The binder covers a mixed surface on a thioredoxin domain-containing protein from Actinomycetes. Nonpolar side chains from two helices and a strand lie close together there, bordered by charged residues, a short loop and the target's C-terminal tail. The binder is a nanobody, which reaches this surface mainly through its three loops, CDR1, CDR2 and CDR3.

Target sequence: MLYLTSLPELQSAVARQTALVVGCYSDWCPASSQSKPVFERVAAAHQHWACFAKVRTDESPDIAGVLSVTAIPSFYVFRTGRLLDTLRGSVPEARLIDWIRRNLRENAQQQHIA

Starting nanobody: EVQLQESGGGLVQAGGSLRLSCAASGRTDGILYMGWFRQAPGKEREFVAEIYWVDGSTYYADSVKGRFTISRDNAKNTVYLQMNSLKPEDTAVYYCAARVISKRRGDYWGQGTQVTVSS

Backbone model:
């Protein structure tokens, strides 16, 4: 799992990874703290689906700004440089897995800048 | 919102050169890559060149390799297309495009600049 701390790191990950899932967290929010172990388990079990990355929004306001983070925890799925969907709030592990799988399956044919 | 402004188009004789510029303004901090597309009358828009924002990697359509060079000036949020050894088939409207990290659908596009290559 990647630990992103700067906007250039996020830009490179989004541009270069075929599929990327980003989890945004903060130490200031109990819901965010509870969701972090869930996201880490999902990432460990599903590395063959996508590259997984985490961001602490309190430490990386540049990333939070670019992603327009309005709630934590929140999750972002990308394929081939394109944001496919966002998921906001704490969710059960099965819901997070289903959300990732749906987005990557349904958008498998996305193209470069056309 | 990102705005893209092309410039540098014009009329040139075959074998000549032109340099196109595209300046990005607005919320430019999430740009992933920028590129050039072109559209000749009665044809579909086609890819010409692109440059990745962070590492500067470049990619070209086969029809322009060795003749066109894309580059960027990070300080000015500007990309350039140096077009050498121009041919009549390069005649088209050239569009600047940008992929931005937070944009879910579509890309940002400029208004286009005309390039006309005469025999």
């Amino acid at each position: 799992m990647l630990y992103l701390t700067s906007l250039p790191e996020l830009q490179s990950a989004v541009a270069r990874q075929t599929a990327l899932v980003v989890g945004c967290y903060s130490d200031w929010c109990p819901a965010s703290s509870q969701s972090k172990p869930v996201f880490e388990r999902v990432a460990a079990a599903h590395q063959h689906w996508a590259c997984f990355a985490k961001v602490r929004t309190d430490e990386s306001p540049d990333i939070a700004g670019v992603l327009s983070v309005t709630a934590i925890p929140s999750f972002y799925v990308f394929r081939t440089g394109r944001l496919l969907d966002t998921l906001r709030g704490s969710v059960p592990e099965a819901r997070l897995i289903d959300w990732i799988r749906r987005n990557l399956r349904e958008n498998a044919q996305q193209q470069h800048i056309a | 919102e990102v705005q893209l402004q092309e410039s540098g188009g014009g009329l040139v004789q075959a074998g000549g050169s032109l340099r196109l510029s595209c300046a990005a303004s607005g919320r430019t901090d999430g740009i992933l890559y920028m590129g050039w597309f072109r559209q000749a009358p009665g044809k579909e828009r086609e890819f010409v060149a692109e440059i990745y924002w962070v590492d500067g990697s470049t990619y070209y359509a086969d029809s322009v390799k060795g003749r066109f060079t894309i580059s960027r000036d990070n300080a000015k949020n500007t990309v350039y297309l140096q077009m050498n050894s121009l041919k009549p088939e390069d005649t088209a409207v050239y569009y600047c495009a940008a992929r931005v990290i937070s944009k879910r659908r579509g890309d940002y596009w400029g208004q286009g600049t005309q390039v006309t290559v005469s025999s």

Residues are numbered sequentially along each chain, not by an antibody scheme. All structures and effects on binding described here are computed, and none has been tested by experiment. Each variant is made from the best design so far, initially the starting nanobody, and is compared with it.

The first variant combines Tyr52Trp in CDR2 with Ser102Asn in CDR3. Tyr52 rests against the target's Ala15 and Arg16, while Ser102 only grazes its Val66 and Leu83. The pair ranks worse. The model cannot place this variant reliably, so no new contacts can be read, and neither swap can be singled out.

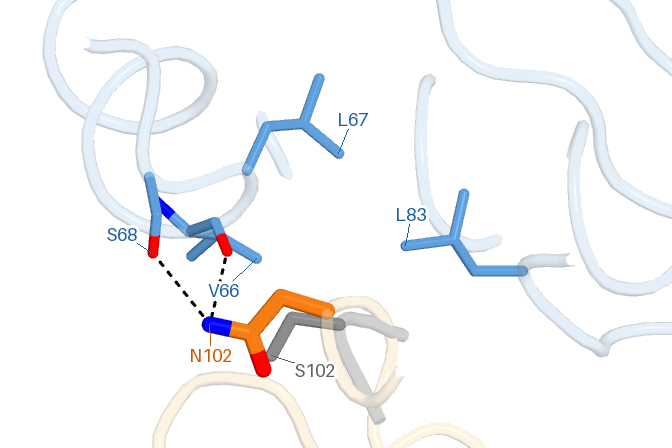
Ser102Asn beside the target's Val66, Leu67, Ser68 and Leu83, with the old side chain gray, the new one orange and target residues blue. The close-ups each come from a single predicted structure, whose polar contacts are dashed; some don't hold up in repeat predictions, and the text doesn't count them.

Val54Tyr and Asp107Val come next. In CDR2, Val54 lies against the target's Gln11, and in CDR3, Asp107 meets Ile113 of the target's tail. Together the swaps are predicted to be deleterious, and the binding geometry becomes uncertain. A bulky ring at position 54 or the loss of charge at 107 could be responsible.

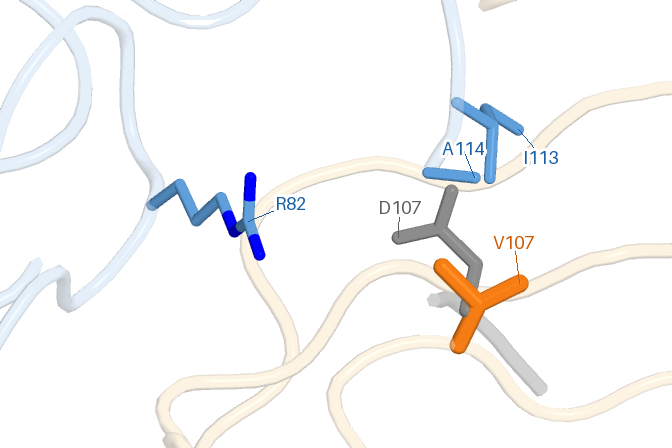
Asp107Val with the target's Arg82, Ile113 and Ala114.

Asp107Tyr, made alone, replaces the same acid next to the target's Ile113 with an aromatic ring. This variant is a poorer predicted binder and has no dependable placement. Valine and tyrosine differ in shape but both remove the carboxylate, which suggests that the charge is useful, perhaps because the target's Arg82 is nearby.

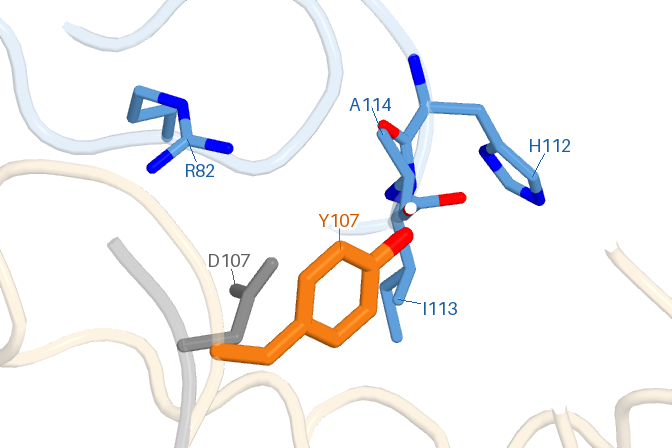
Asp107Tyr, overlaid on the earlier design's pose, with the target's Arg82, His112, Ile113 and Ala114.

The next variant carries Ile31Leu, Tyr52Glu and Val54Arg. Ile31 in CDR1 makes a backbone hydrogen bond to the target's Gln11, Val54 touches the same residue, and Tyr52 covers Ala15 and Arg16. The modelled interface deteriorates. No trustworthy arrangement emerges, but putting charges where uncharged side chains cover a helix may cost more in lost solvation than it returns.

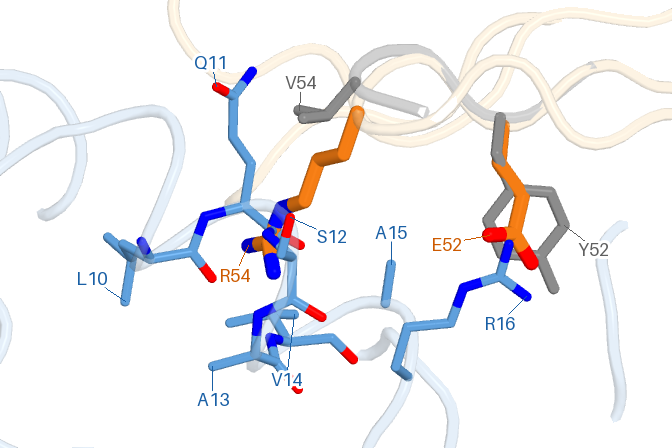
Tyr52Glu and Val54Arg, overlaid on the earlier design's pose, along the target's Leu10 to Arg16.

Val54Ala trims the side chain beside the target's Gln11, and Arg104Trp accompanies it in CDR3. Arg104 forms a salt bridge with the target's Asp85 and a hydrogen bond to the backbone of Leu84. This combination ranks worse, with its position on the target unresolved. Alanine may be too small to keep its contact, or tryptophan may fit poorly against the strand.

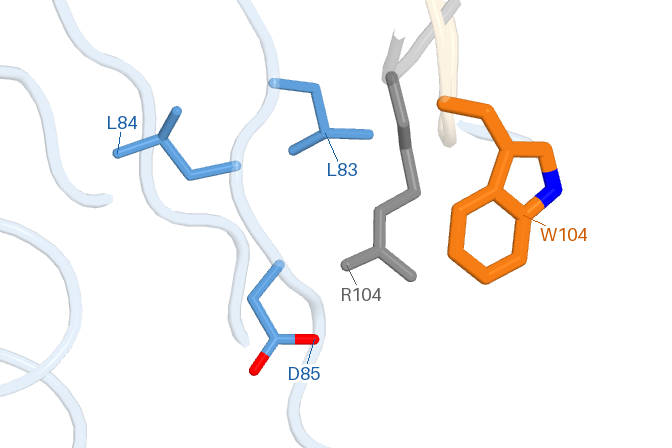
Arg104Trp beside the target's Leu83, Leu84 and Asp85.

Tyr59Ile, Ala97Val and Ser102Pro are then tried together. Tyr59 in CDR2 hydrogen-bonds to the target's Arg16. In CDR3, Ala97 just reaches the target's Ile113, and Ser102 brushes Val66 and Leu83. The result is a poorer predicted binder whose contacts cannot be assigned. Isoleucine lacks the tyrosine hydroxyl, and proline restricts the loop backbone, so either could contribute.

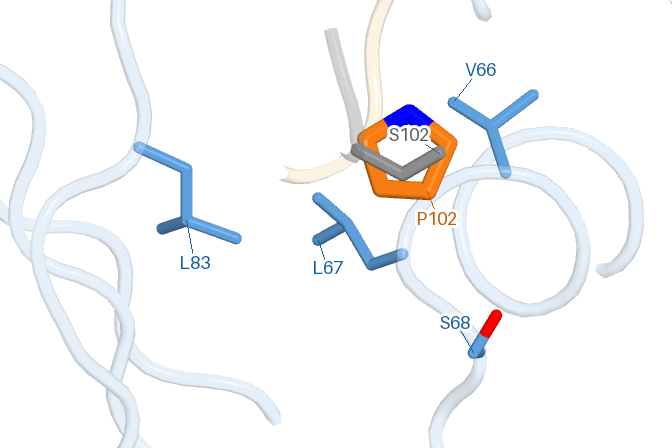
Ser102Pro near the target's Val66, Leu67, Ser68 and Leu83.

Another variant joins Gly30Asn and Leu32Met in CDR1 with Tyr52Ser. Gly30 skims the target's Gln11 and Val66, Leu32 nestles against Gln11, Val14 and Gly81, and Tyr52 lies over Ala15 and Arg16. The set is predicted to be deleterious and gives no settled complex. Serine probably leaves much of the helix under the old ring uncovered, although the CDR1 swaps may matter as much.

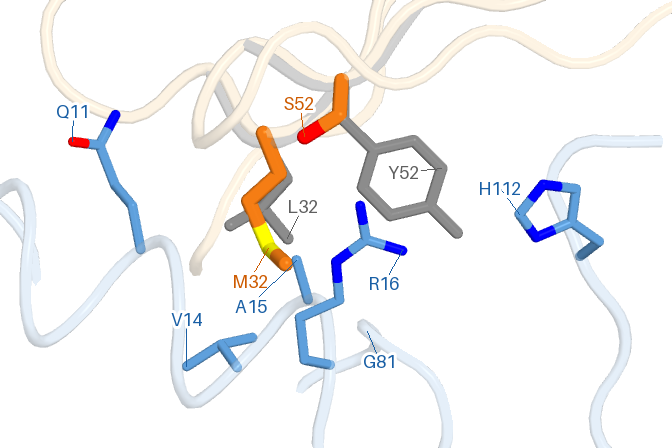
Leu32Met and Tyr52Ser, overlaid on the earlier design's pose, with the target's Gln11, Val14, Ala15, Arg16, Gly81 and His112.

Asp29Leu, Tyr52Trp and Arg104Val alter all three loops. Asp29 sits against the target's Val66, Tyr52 against Ala15 and Arg16, and Arg104 pairs with Asp85 while hydrogen-bonding to the Leu84 backbone. The modelled interface improves, and this becomes the best design so far.

Leu29 keeps the contact with the target's Val66, Trp52 rests on Ala15, and Val104 lies against Leu83. Elsewhere, the binder's Arg27 gains a hydrogen bond to the target's Ser68, Arg99 settles against Arg82, and Arg105 forms a backbone-to-backbone hydrogen bond with Leu83. The binder's Asp55 and Ser57 lose their polar links to the target's Arg16. Matching nonpolar side chains to nonpolar partners plausibly outweighs the lost salt bridges, but no single swap can take the credit.

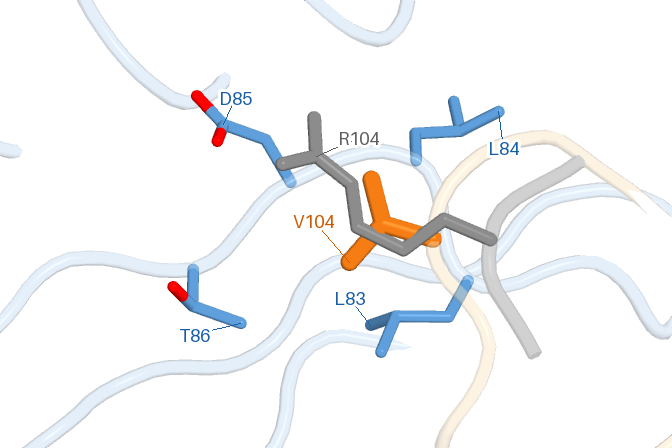
Arg104Val along the target's Leu83, Leu84, Asp85 and Thr86.

With those three swaps retained, the next variant adds Gly30Met, Ala97Gln and Ile101Met. Gly30 lightly touches the target's Val66, and Ala97 has no persistent partner. Ile101 in CDR3 sits among the target's Leu10, Gln11, Val66 and Phe78. The variant ranks far worse and cannot be positioned with confidence. Flexible methionine may fill this largely hydrophobic site less well than branched isoleucine, though the two enlarged side chains could also disturb their loops.

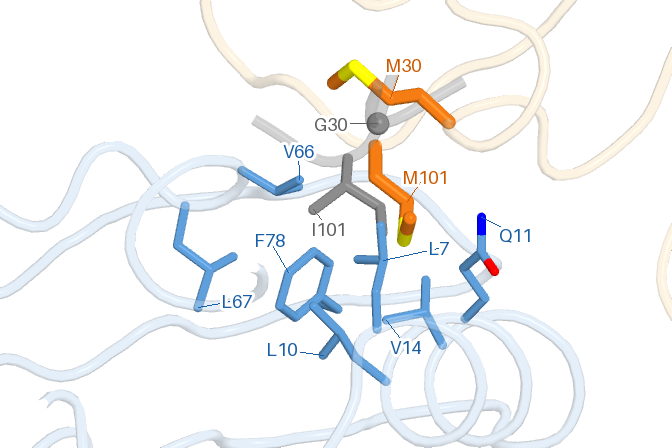
Ile101Met and Gly30Met among the target's Leu7, Leu10, Gln11, Val14, Val66, Leu67 and Phe78.

Glu50Leu changes only a CDR2 residue that lies against the target's His112. It is predicted to be strongly deleterious, leaving the binding mode undefined. Glutamate can accept a hydrogen bond from histidine, as it does in the starting design, whereas leucine cannot. The position therefore seems to need polar character, either for the target or for the nanobody's own structure.

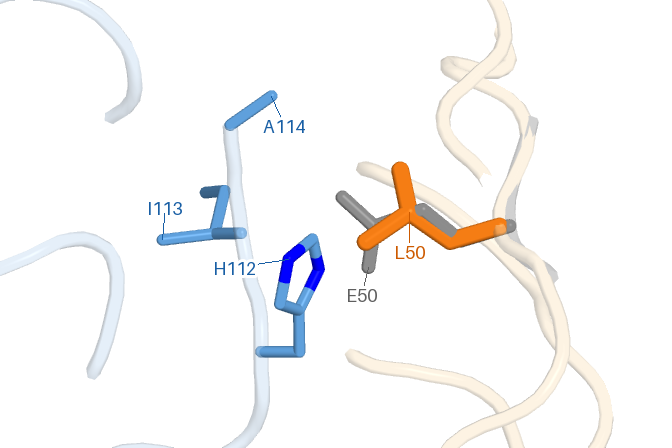
Glu50Leu, overlaid on the earlier design's pose, with the target's His112, Ile113 and Ala114.

Ser102Thr adds a methyl group to a residue in marginal contact with the target's Val66 and Leu83. The variant ranks worse, and its placement is unreliable. Threonine keeps the hydroxyl, so branching close to the backbone may be what suits this part of CDR3 poorly.

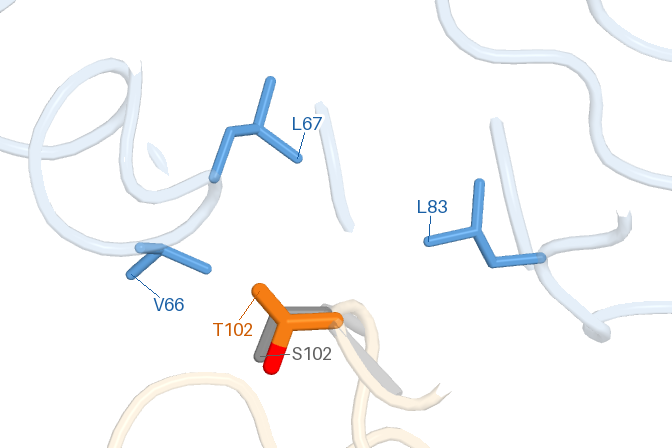
Ser102Thr near the target's Val66, Leu67 and Leu83.

Gly30Phe, Ile31Val and Leu32Phe rewrite a continuous stretch of CDR1. Gly30 grazes the target's Val66, the Ile31 backbone bonds to Gln11, and Leu32 fits against Gln11, Val14 and Gly81. The modelled interface deteriorates sharply, with no credible pose remaining. Two new rings may be more than the space between the loop and the target can hold.

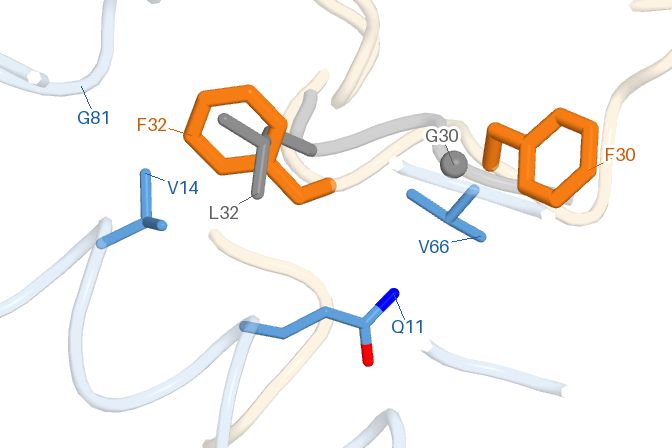
Leu32Phe and Gly30Phe with the target's Gln11, Val14, Val66 and Gly81.

Tyr33Leu, also in CDR1, replaces a ring that leans on the target's Ile113. This single swap is predicted to be beneficial and joins the best design so far. Leu33 still touches Ile113, while the binder's Ile101 gains contact with the target's Val14 and loses it with Gln11. The smaller side chain may let CDR3 settle into more hydrophobic surroundings, so the benefit could be indirect.

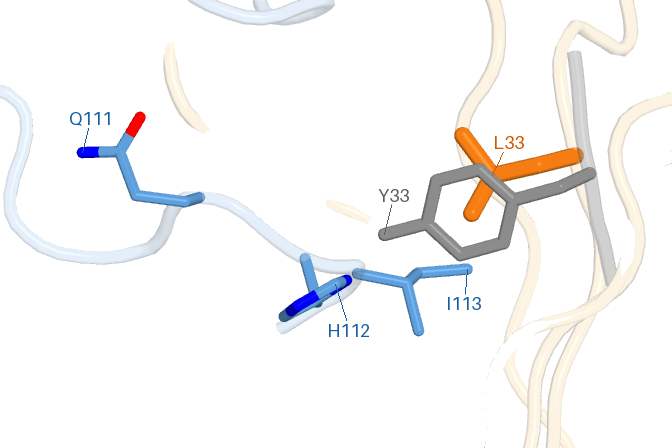
Tyr33Leu beside the target's Gln111, His112 and Ile113.

On this background, Gly30Trp is paired with Glu50Lys. Gly30 remains at the edge of the target's Val66, and Glu50 now both touches His112 and hydrogen-bonds to it. The variant is a much poorer predicted binder, without a well-defined complex. Like leucine, lysine removes the hydrogen-bond acceptor at position 50, but the large tryptophan at 30 is an equally possible cause.

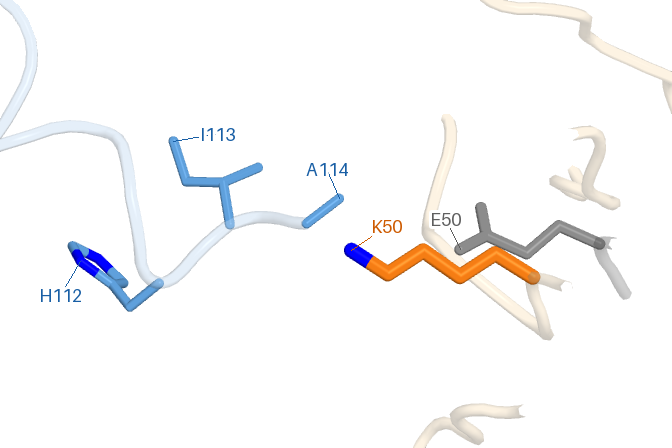
Glu50Lys with the target's His112, Ile113 and Ala114.

Leu29Val, Gly30Pro and Arg99Lys follow. Leu29 now only skims the target's Leu7, Gln11 and Val66, and Gly30 skims Val66. Arg99 in CDR3 hydrogen-bonds to the backbone of the target's His112 and lies against Arg82 despite their like charges. The variant ranks far worse, and the model finds no convincing fit. Lysine keeps the charge but lacks arginine's flat, hydrogen-bonding guanidinium group, and proline may reshape CDR1.

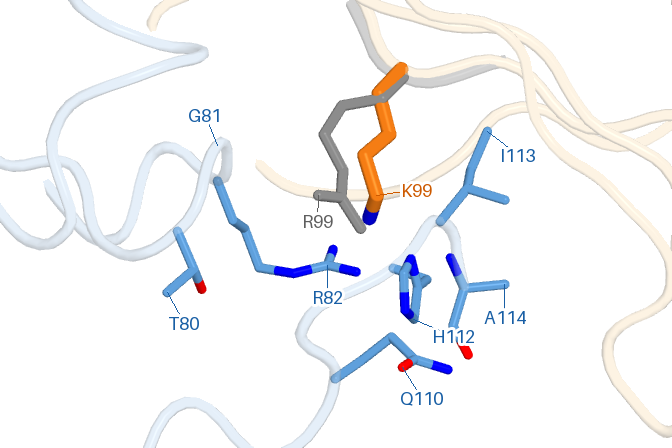
Arg99Lys, overlaid on the earlier design's pose, with the target's Thr80, Gly81, Arg82, Gln110, His112, Ile113 and Ala114.

The next variant combines Gly35Asp in CDR1 with Ser102Asn. Gly35 has only a glancing contact with the target's Ile113, while Ser102 sits loosely beside Val66, Leu67, Ser68 and Leu83. The modelled interface improves greatly, and both swaps enter the best design so far.

Asn102 hydrogen-bonds to the backbone of the target's Val66 and to Ser68, and it rests against Leu67. Its amide, which can both donate and accept hydrogen bonds, apparently reaches partners that serine only approaches. Asp35 makes no lasting contact with the target, so the contacts point to Asn102, although the swaps are not tested separately. Ser102Asn with Tyr52Trp ranks worse in the starting nanobody, so their value appears to depend on the surrounding sequence.

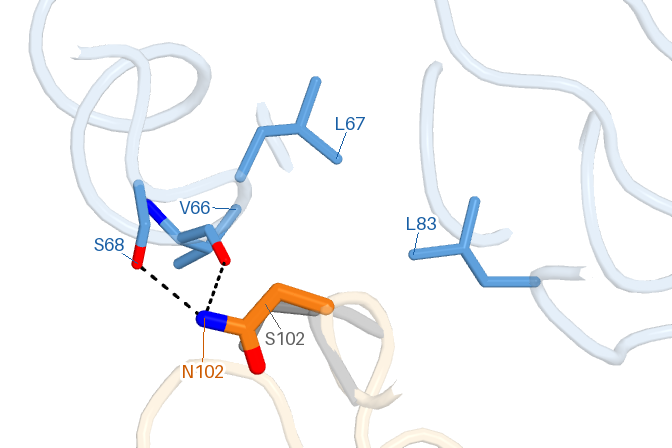
Ser102Asn with the target's Val66, Leu67, Ser68 and Leu83.

Arg27Pro, Gly30Leu and Gly106Leu are then introduced. Arg27 in CDR1 hydrogen-bonds to the target's Ser68, Gly30 brushes Val66, and Gly106 in CDR3 makes a backbone hydrogen bond to Arg82. These swaps are predicted to be strongly deleterious, and the pose becomes uncertain. Proline cannot replace the arginine's hydrogen bond, and leucine may not tolerate the backbone shapes that the glycines adopt.

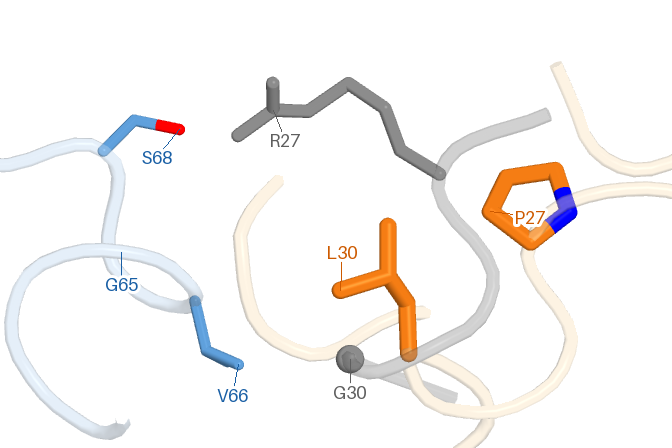
Gly30Leu and Arg27Pro near the target's Gly65, Val66 and Ser68.

Arg27Asn, Gly30Ser and Arg99Pro make up another variant. Arg27 reaches the target's Ser68 and Gly30 borders Val66, while Arg99 now bonds to the Thr80 backbone and lies along Arg82. The outcome is a far poorer predicted binder, with no contacts that can be trusted. Asparagine may be too short to reach Ser68, and proline at 99 both removes a hydrogen-bond donor and constrains CDR3.

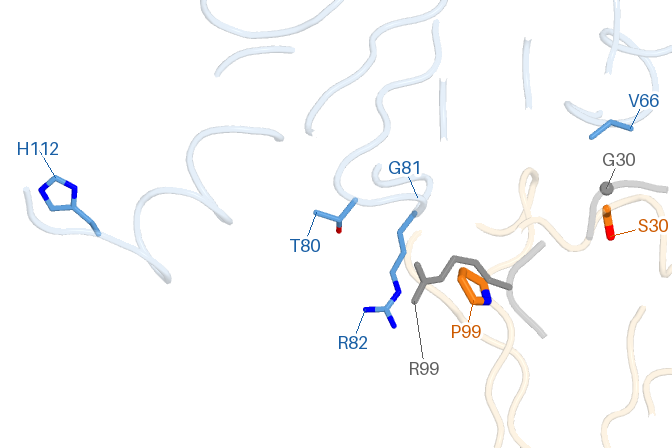
Arg99Pro and Gly30Ser with the target's Val66, Thr80, Gly81, Arg82 and His112.

Arg99Glu alone reverses the charge of the residue that lies beside the target's Arg82 and hydrogen-bonds to the Thr80 backbone. It ranks far worse and yields no reliable complex. Although an acid might be expected to pair with Arg82, glutamate cannot donate a hydrogen bond to a backbone carbonyl. Together with the lysine and proline variants, this suggests that arginine's reach and guanidinium group matter more than the nearby like charge.

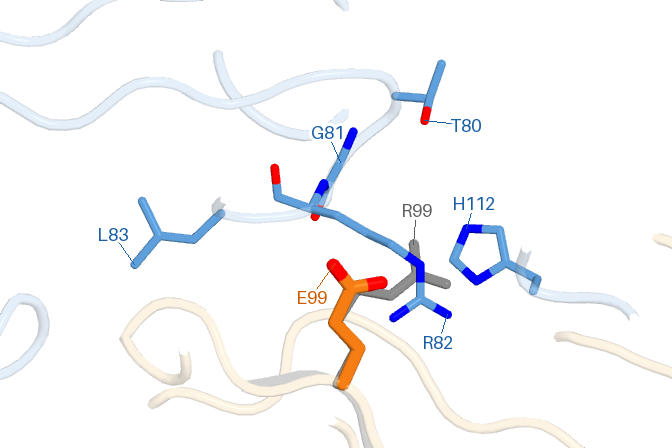
Arg99Glu with the target's Thr80, Gly81, Arg82, Leu83 and His112.

The best design overall carries Asp29Leu, Tyr33Leu, Gly35Asp, Tyr52Trp, Ser102Asn and Arg104Val. It ranks far better than the starting nanobody, and its interface is predicted with confidence.

Final nanobody: EVQLQESGGGLVQAGGSLRLSCAASGRTLGILLMDWFRQAPGKEREFVAEIWWVDGSTYYADSVKGRFTISRDNAKNTVYLQMNSLKPEDTAVYYCAARVINKVRGDYWGQGTQVTVSS

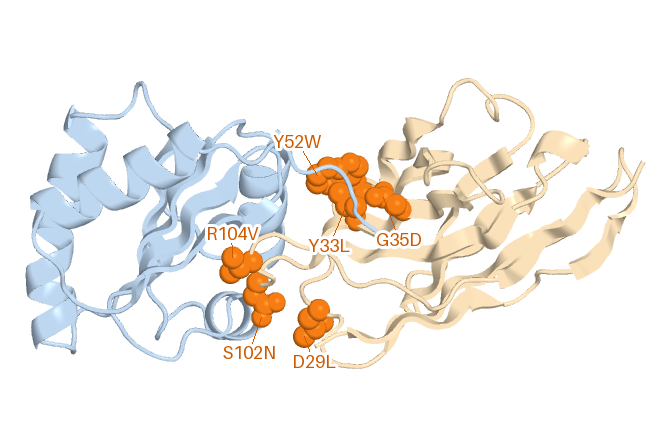
The whole final complex, with the target pale blue, the binder pale orange and the side chains that differ from the start shown as orange spheres.

The predictions favor a binder that covers this target's nonpolar surface with side chains of matching character. At the center, the binder's Ile101 meets the target's Leu10, Val14, Val66, Leu67 and Phe78. Around it, Leu29 covers Val66, Leu32 meets Gln11 and Val14, Trp52 covers Ala15, Val54 touches Gln11 and Ser12, and Val104 lies on Leu83 and Asp85. Leucine is preferred to tyrosine at binder position 33.

At the rim, the models favor well-placed polar groups. The binder's Asn102 bonds to the target's Val66 backbone and shares Ser68 with Arg27, while Arg99 reaches the Thr80 backbone. The binder's Arg105 follows the strand at the target's Leu83 and Leu84, hydrogen-bonds to Asn103 and forms a salt bridge with Glu106. The target's Arg82 is held by the backbone of the binder's Gly106 and by a salt bridge from Asp107. The starting design's salt bridges to the target's Arg16 and Asp85 appear dispensable.

Single swaps argue against leucine at binder position 50, glutamate at 99, threonine at 102 and tyrosine at 107. Glu50 thus seems worth keeping, even though it has no steady target contact in the final model. Every variant that replaces Gly30 also ranks worse, always in company with other swaps, so keeping that glycine is the cautious choice. Above all, the predictions warn against removing a hydrogen-bonding side chain merely to pair opposite charges.